User: The target is a DUF2513 domain-containing protein. Its mostly helical site mixes acidic, basic and greasy side chains, so a partner faces the problem of burying hydrocarbon without stranding charges away from water. The binder is a 64-residue minibinder.

Target sequence: MKLDKDLVREILLAIEASDKTPDSWINLAIESHSKDEVSYHVMLLHEAGLIVAQDLCSMSDFDWRPQRLTIRGHEFLDTIRDREVWRLTKAGAEKAGGVSLAVMLEIGKAYGKQVLKDRLGIDLP

Starting binder: SNEEAEEVRDLGKLFLAFYGDLFTPEQKREVERTTEEYIALAETDPDAVEKFLAFLRDFLLKHQ

Predicted starting complex, target first:
Amino acid sequence: MKLDKDLVREILLAIEASDKTPDSWINLAIESHSKDEVSYHVMLLHEAGLIVAQDLCSMSDFDWRPQRLTIRGHEFLDTIRDREVWRLTKAGAEKAGGVSLAVMLEIGKAYGKQVLKDRLGIDLP
Amino acid sequence: SNEEAEEVRDLGKLFLAFYGDLFTPEQKREVERTTEEYIALAETDPDAVEKFLAFLRDFLLKHQ
Repeated sequence: MKLDKDLVREILLAIEASDKTPDSWINLAIESHSKDEVSYHVMLLHEAGLIVAQDLCSMSDFDWRPQRLTIRGHEFLDTIRDREVWRLTKAGAEKAGGVSLAVMLEIGKAYGKQVLKDRLGIDLP
Repeated sequence: SNEEAEEVRDLGKLFLAFYGDLFTPEQKREVERTTEEYIALAETDPDAVEKFLAFLRDFLLKHQ
């Protein structure tokens, strides 16, 4: 199953938007994506340290459910929340031939800083 | 509009993510509060995003 970058961003936004307590499981459903596809991405986001999630798999059911964003998850989401930054981050990750979520964070930080400096009209580090 | 309000919110978070370490906690709270004011302004002022960008630029230069 391939990494869907836009699904990663949708999952992070959905966790942030959840009004459940931080120690509760979120029953995450994303309309254009299967349960297995969502669970796979939740598992990867957990492994990357961007979310806290629960492995609820059974013998007949592949089921990963998010709980909350980690500090790193919040930082990543805040960086890629801007649509132009996200567009550039995806393009950069694609040019690199597919990258880990950790490397996507670093790409997003670089483009986020550039976009912000351009929008502010100032030359700062 | 909702798009402009989202853009203000995104810019405020991005600003603090990259430059927040230059500021005291009180200065960060001022940026956060001002972000909320410009989110509300975006409902009625078509120039809200540009005005917010000017605020962020001036804030950064003033508190360097």

Advisor: All structures and outcomes here come from computed predictions, not from measurements of binding. Each mutant is built on and compared with the reference, the best design so far. Swapped residues belong to the binder, and the partners they touch belong to the target.

User: The starting binder has no reliable pose to read contacts from. With aspartate in place of Leu53 and phenylalanine in place of Gln64, is predicted binding stronger, weaker or unchanged?

Advisor: About unchanged. This mutant also lacks a credible pose, and the start remains the reference.

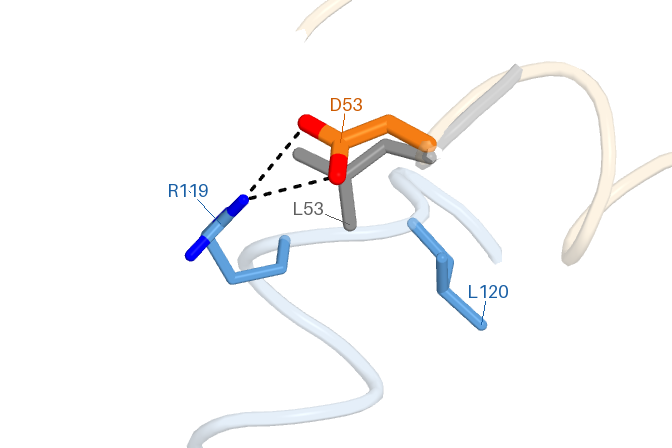
Aspartate in place of Leu53, with the old side chain gray, the new one orange, and target Arg119 and Leu120 blue. Here and below, any dashes link polar atoms that lie close in one sampled model; only those that persist from model to model count as bonds in the text.

User: Say what asparagine in place of Asp10 and valine in place of Ala17, both in helix 1, do to the interaction.

Advisor: They tighten the predicted interaction, and this mutant becomes the reference. Asn10 rests against Arg81 and Asp82, while Val17 grazes Glu75, Asp78 and Thr79. Removing a negative charge beside Asp82 may help, as may valine's extra hydrocarbon, but their effects cannot be separated.

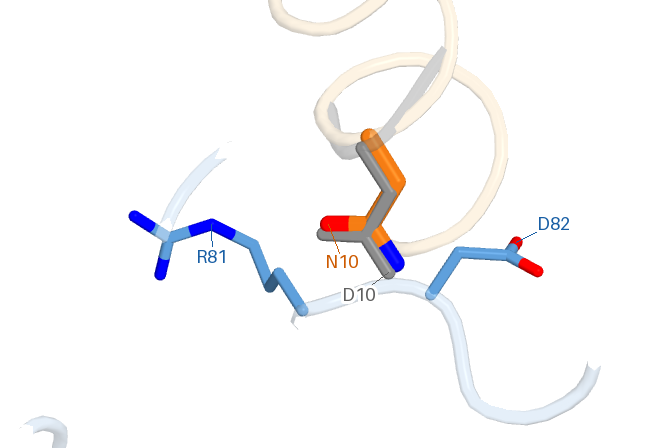
Asparagine in place of Asp10, with target Arg81 and Asp82.

User: Take lysine in place of Arg9, glutamine in place of Leu14, isoleucine in place of Leu56 and methionine in place of Arg57. Arg9 has no steady partner, and Leu14 touches Thr79 and Leu116. In helix 3, Leu56 meets Leu120, while Arg57 hydrogen-bonds to Leu120's backbone and touches Ile122. Do these swaps favour binding?

Advisor: They strongly disfavour predicted binding, leaving no dependable pose. A polar residue at 14 or the loss of arginine's hydrogen bond could be responsible.

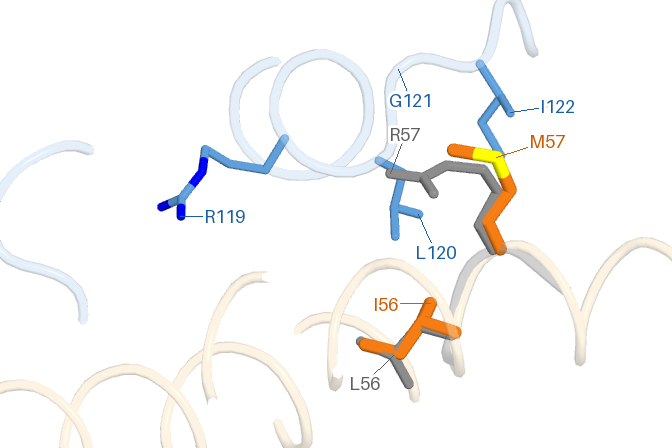
Methionine in place of Arg57 and isoleucine in place of Leu56, overlaid on the earlier pose beside target Leu120 and Ile122.

User: Asn10 lies against Arg81 and Asp82, and Leu60 in helix 3 against Leu124. Is a mutant with glutamine in place of Asn10 and phenylalanine in place of Leu60 stronger, weaker or unchanged?

Advisor: Essentially unchanged in the prediction, so neither swap is kept. Gln10 adds a hydrogen bond to Arg81's backbone, and Phe60 also reaches Ile122 and Pro125. Binder Phe15 and Tyr19 gain packing, but binder Phe18 loses Leu116, perhaps offsetting the gains.

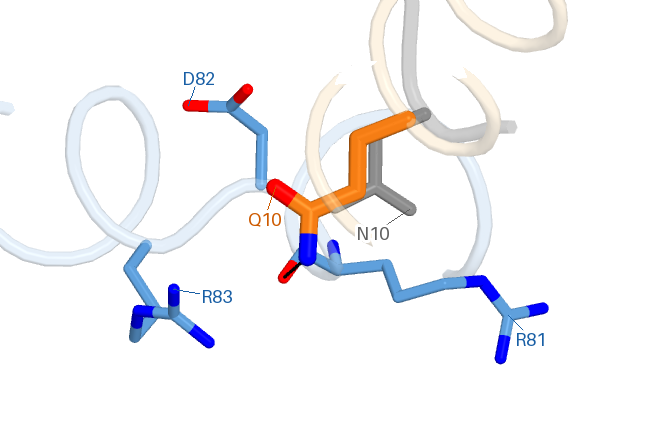
Glutamine in place of Asn10, with target Arg81, Asp82 and Arg83.

User: Lys13 touches Asp78 near the like-charged Arg81, Leu14 meets Thr79 and Leu116, Leu53 meets Arg119, and Arg57 meets Leu120 and Ile122. What happens with asparagine in place of Lys13, lysine in place of Leu14, and tryptophan in place of both Leu53 and Arg57?

Advisor: The modelled interaction loosens greatly, with no trustworthy pose. Lysine may bury a charge against target Leu116, or the tryptophans may crowd the interface.

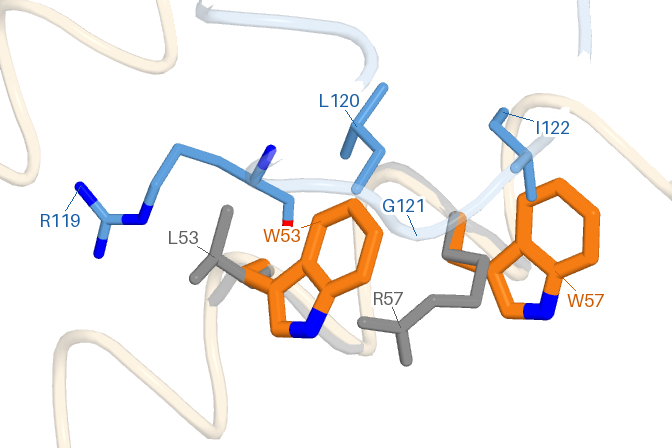
Tryptophan in place of Leu53 and Arg57, overlaid on the earlier pose beside target Arg119, Leu120 and Ile122.

User: Consider tyrosine in place of Glu7 and tryptophan in place of Asn10, Phe18 and Glu50. Glu7 forms a salt bridge with Arg119, which Glu50 brushes, and Asn10 meets Arg81 and Asp82. Phe18, in helix 1, sits among Thr79, Lys109, Gly112, Lys113 and Leu116. Is binding favoured or disfavoured?

Advisor: Heavily disfavoured, by prediction, and the binder's placement becomes uncertain. The lost salt bridge and the added bulk are both plausible causes.

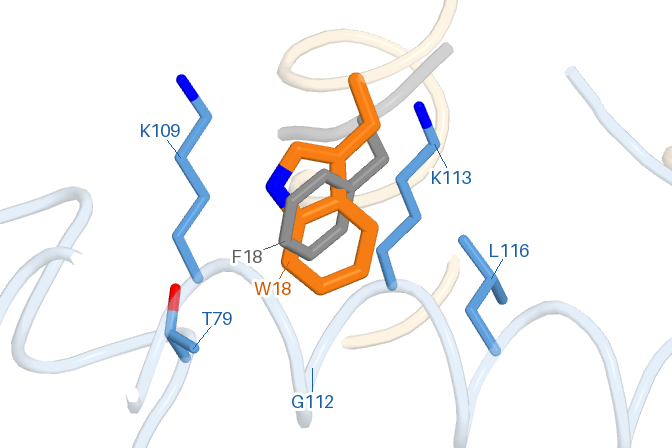
Tryptophan in place of Phe18, with target Thr79, Gly112 and Leu116.

User: Phe18 occupies that patch around Gly112, and Arg57 bonds to Leu120's backbone. Sort glutamate in place of Phe18 with methionine in place of Arg57: stronger, weaker or no change?

Advisor: A far weaker predicted binder, without a settled pose. Despite its lysines, the patch probably offers mainly hydrocarbon, a poor setting for a carboxylate. Methionine may share the blame.

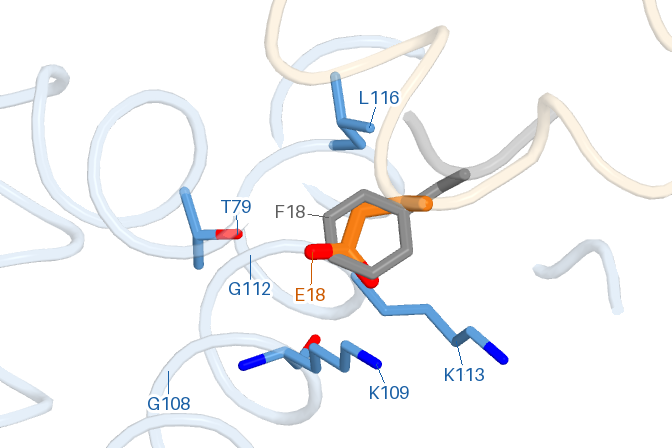
Glutamate in place of Phe18, with target Lys109, Gly112 and Lys113.

User: On the same patch, what does tyrosine in place of Phe18 do alone?

Advisor: It loosens the computed interaction. Tyr18 hydrogen-bonds to Lys109's backbone and keeps the other contacts except Thr79. The bond may not repay the cost of fitting in a hydroxyl and stripping its water.

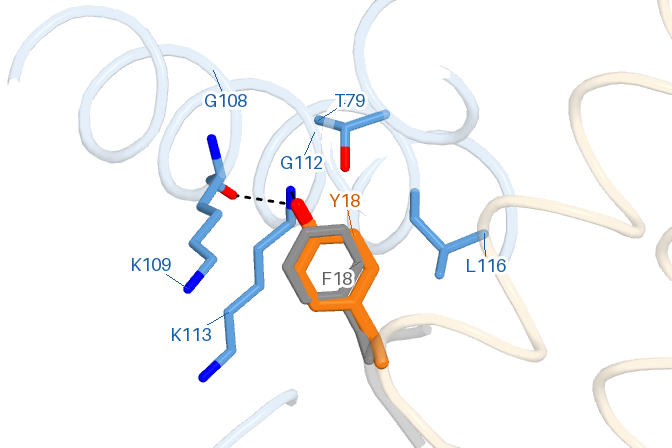
Tyrosine in place of Phe18, with target Thr79, Lys109 and Leu116.

User: Next door, binder Tyr19 leans on Leu116 and Leu124. Does histidine in place of Tyr19 favour binding or disfavour it?

Advisor: Neither, the prediction suggests, so tyrosine stays. His19 only skims Leu116, and binder Glu7 loses its bridge to Arg119. Those contacts seem dispensable here.

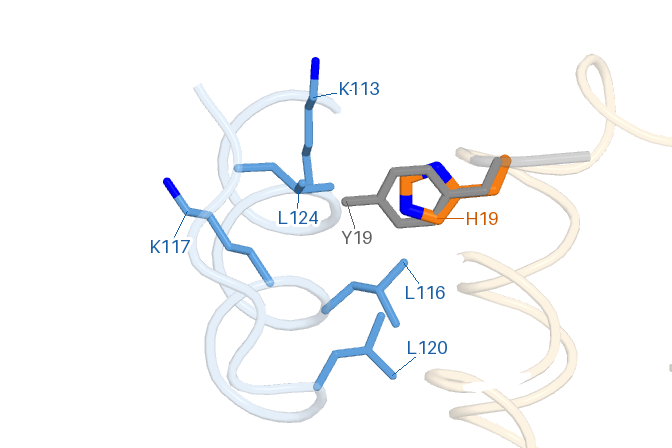
Histidine in place of Tyr19, with target Leu116 and Leu124.

User: Phe18 still touches Thr79, Lys109, Gly112, Lys113 and Leu116. Does isoleucine in place of Phe18 give a stronger binder, a weaker one or no change?

Advisor: A far stronger predicted binder, and the new reference. Ile18 keeps those partners except Thr79. Binder Phe15 gains Leu116 and Val17 settles against Glu75, while binder Leu11 loses Arg119 and Tyr19 loses Leu124. A compact, nonpolar side chain probably seats the helix better than a ring does. Tyrosine also gives up Thr79, so that loss alone explains neither outcome.

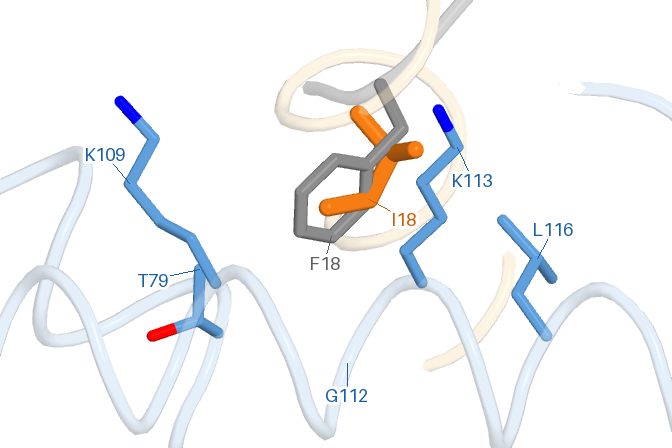
Isoleucine in place of Phe18, with target Lys109, Gly112, Lys113 and Leu116.

User: Val17 now contacts Glu75, Asp78 and Thr79, and Arg57 lies along Leu120 and Ile122. Say what arginine in place of Val17 and phenylalanine in place of Arg57 do.

Advisor: They sharply loosen the predicted interaction, and no clear pose emerges. Arginine may be too long at 17 despite the nearby acids, or a rigid ring may fit badly at 57.

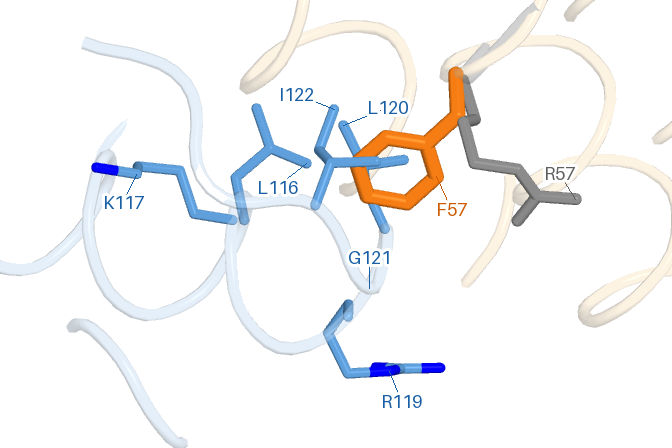
Phenylalanine in place of Arg57, overlaid on the earlier pose beside target Leu120 and Ile122.

User: Asn10 touches Arg81, and Val17 faces those same acids. Do tryptophan in place of Asn10 and lysine in place of Val17 favour binding?

Advisor: They greatly disfavour it in the model, which cannot place the binder reliably. Tryptophan's bulk may be the trouble, or lysine may fail to replace valine's packing.

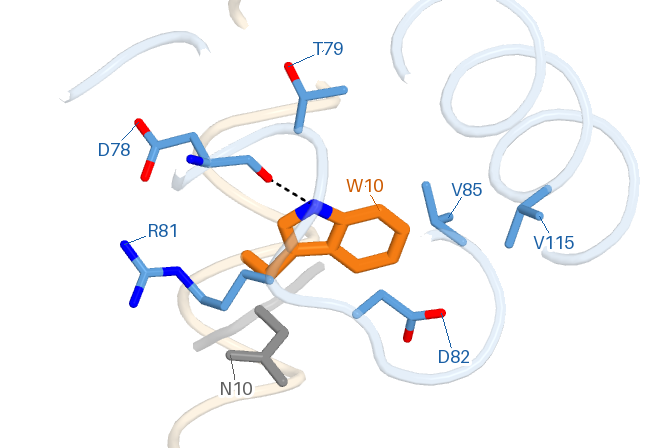
Tryptophan in place of Asn10, with target Asp78, Arg81 and Asp82.

User: Try leucine in place of both Val17 and Tyr19, glutamate in place of Arg57 and methionine in place of Gln64. Val17 meets Thr79 and the acids, Tyr19 meets Leu116, Arg57 meets Leu120 and Ile122, and the terminal Gln64 brushes Leu124. Stronger, weaker or unchanged?

Advisor: Much weaker, as computed, with no convincing pose. A carboxylate beside the target's greasy Leu120 and Ile122 is one suspect among several.

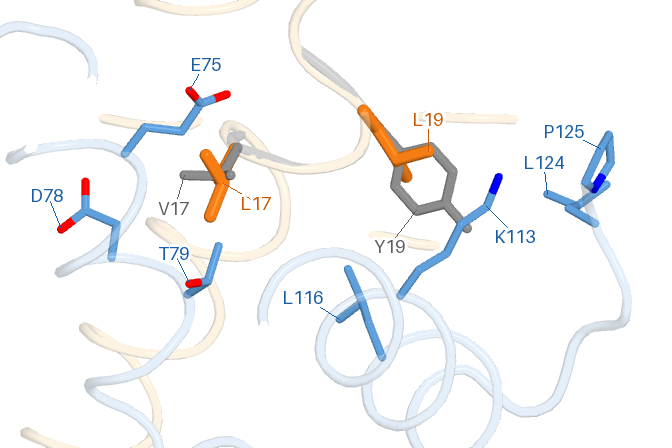
Leucine in place of Val17 and Tyr19, overlaid on the earlier pose beside target Asp78, Thr79 and Leu116.

User: What about tyrosine in place of Arg9, methionine in place of Leu56 and, in helix 2, alanine in place of Glu26 and arginine in place of Glu37? Only Leu56 has a steady partner, Leu120.

Advisor: The predicted interaction tightens, and all four swaps enter the reference. Tyr9 lies against Arg81, and Met56 keeps Leu120. Binder Lys13 no longer sits by Arg81, and Val17 loses Glu75. Added packing and less positive charge near target Arg81 may explain the gain, though no swap is isolated.

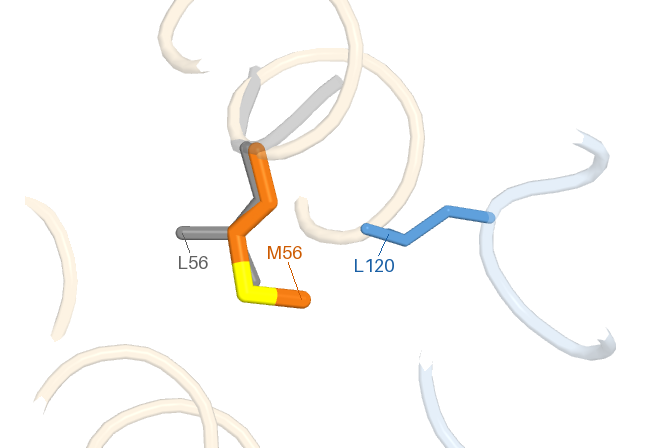
Methionine in place of Leu56, with target Leu120.

User: Tyr9 touches Arg81, and Leu53 rests on Arg119 and Leu120. Do arginine in place of Tyr9 and alanine in place of Leu53 favour binding or disfavour it?

Advisor: They strongly disfavour modelled binding. Arg9 finds no lasting partner and Ala53 hardly reaches Arg119 and Leu120, although binder Val17 regains Glu75. Lost packing at either swapped position could be the cause.

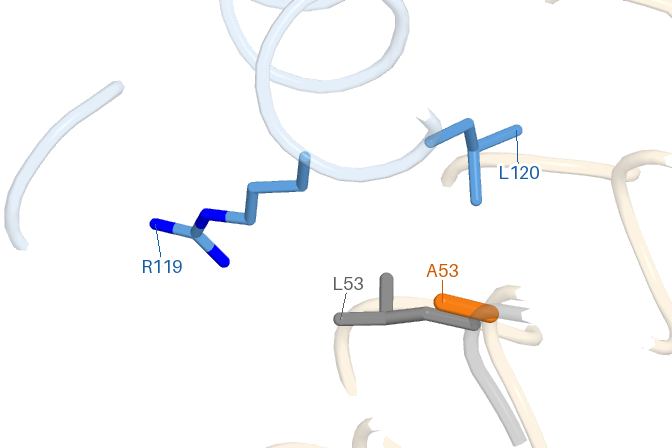
Alanine in place of Leu53, with target Arg119 and Leu120.

User: Glu7 pairs with Arg119, and Val17 touches Asp78. Sort glutamine in place of both Glu7 and Val17: stronger, weaker or no change?

Advisor: Weaker, by prediction. Gln7 loses the salt bridge, and Gln17 shifts to Glu75. The His19 mutant tolerates losing that bridge, which tentatively points to position 17.

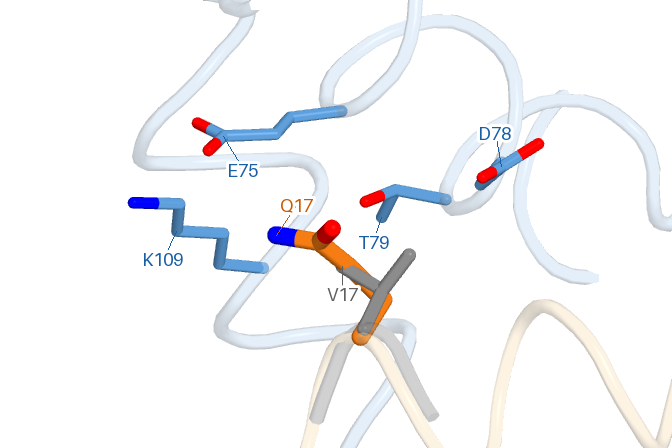
Glutamine in place of Val17, with target Glu75, Asp78 and Thr79.

User: Lys13 contacts Asp78, and Leu60 contacts Leu124. Say what arginine in place of Lys13 and glutamate in place of Leu60 do.

Advisor: They loosen the predicted interaction. Arg13 gains a salt bridge with Asp78, binder Val17 regains Thr79, and binder Arg57 bonds to Leu120's backbone. However, Glu60 puts a charge against Leu124, which binder Gln64 no longer touches. That mismatch may outweigh the gains.

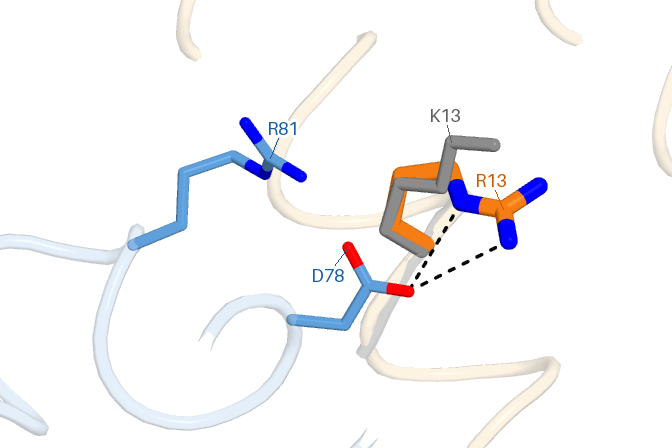
Arginine in place of Lys13, with target Asp78 and Arg81.

User: Take lysine in place of Tyr9, glutamine in place of Ile18, and alanine in place of both Asn10 and Leu53. Tyr9 and Asn10 touch Arg81, Ile18 covers the Gly112 patch, and Leu53 meets Arg119 and Leu120. Is binding favoured?

Advisor: It is predicted to be disfavoured. Lys9 brings like charge against Arg81, Ala10 touches Arg81 and Asp82, and Ala53 only grazes its partners. Gln18 bonds to Lys109's backbone but loses Gly112, while binder Leu11 gains Arg119. Repulsion and thinner packing are likely costs. The contacts do not clearly explain why this drop is milder than the other Ala53 mutant's.

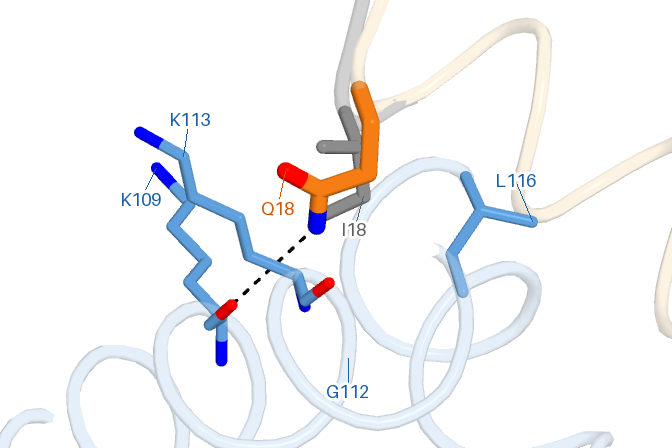
Glutamine in place of Ile18, with target Lys109, Gly112, Lys113 and Leu116.

User: Consider glycine in place of both Glu4 and Asp21 in helix 1, valine in place of Ile39 in helix 2, and glutamate in place of Lys51 in helix 3. None of the old residues consistently touches the target. Stronger, weaker or unchanged?

Advisor: Predicted binding is about unchanged, probably because the new residues also stay off the interface. The reference stands.

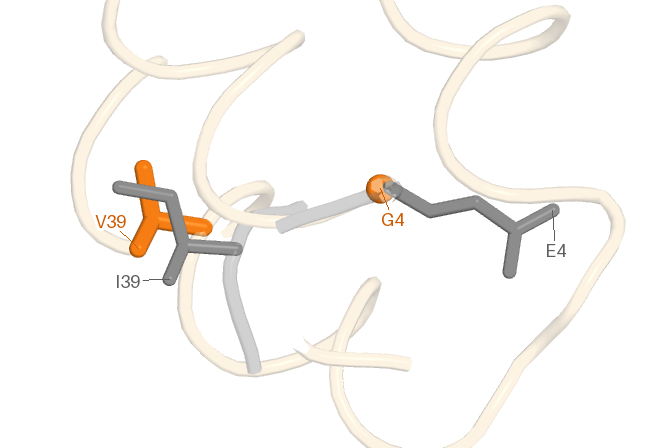
Glycine in place of Glu4 and valine in place of Ile39, with no target residue near enough to draw.

User: Which design is best overall?

Advisor: The one carrying Tyr9, Asn10, Val17, Ile18, Ala26, Arg37 and Met56. It has a confidently modelled interface and is predicted to bind far better than the start.

Its sequence: SNEEAEEVYNLGKLFLVIYGDLFTPAQKREVERTTERYIALAETDPDAVEKFLAFMRDFLLKHQ

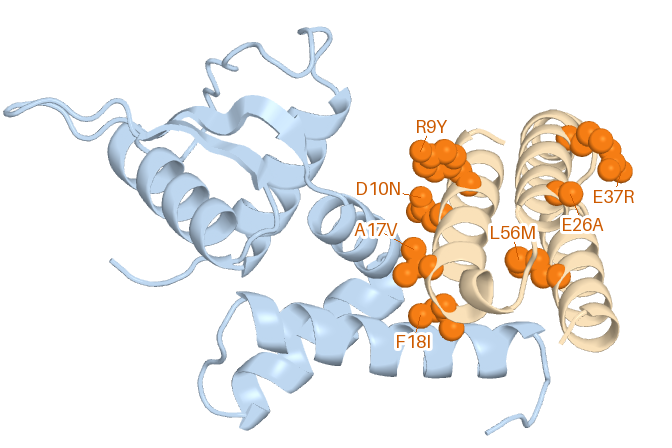
The final complex, with the target pale blue, the binder pale orange and side chains that differ from the start as orange spheres.

User: What does this target want from a binder?

Advisor: The predictions favour nonpolar packing from binder helices 1 and 3. The clearest preference is compact isoleucine at 18, over target Gly112 and Leu116. Binder Leu14, Phe15 and Tyr19 also surround Leu116, though 19 tolerates histidine. Binder Leu53, Met56, Arg57 and Leu60 lay sizeable side chains along target Leu120, Ile122 and Leu124.

At the charged edge, they favour neutral Tyr9 and Asn10 beside target Arg81, and small Val17 with Lys13 beside target Asp78. Binder Glu7's bridge to Arg119 seems less important.

They disfavour aromatic rings at 18 and, less certainly because those swaps come in groups, polar residues at 14 or 18, tryptophan at 10, longer side chains at 17, alanine at 53 and acids at 57 or 60. An extra hydrogen bond or salt bridge is no guarantee of better predicted binding.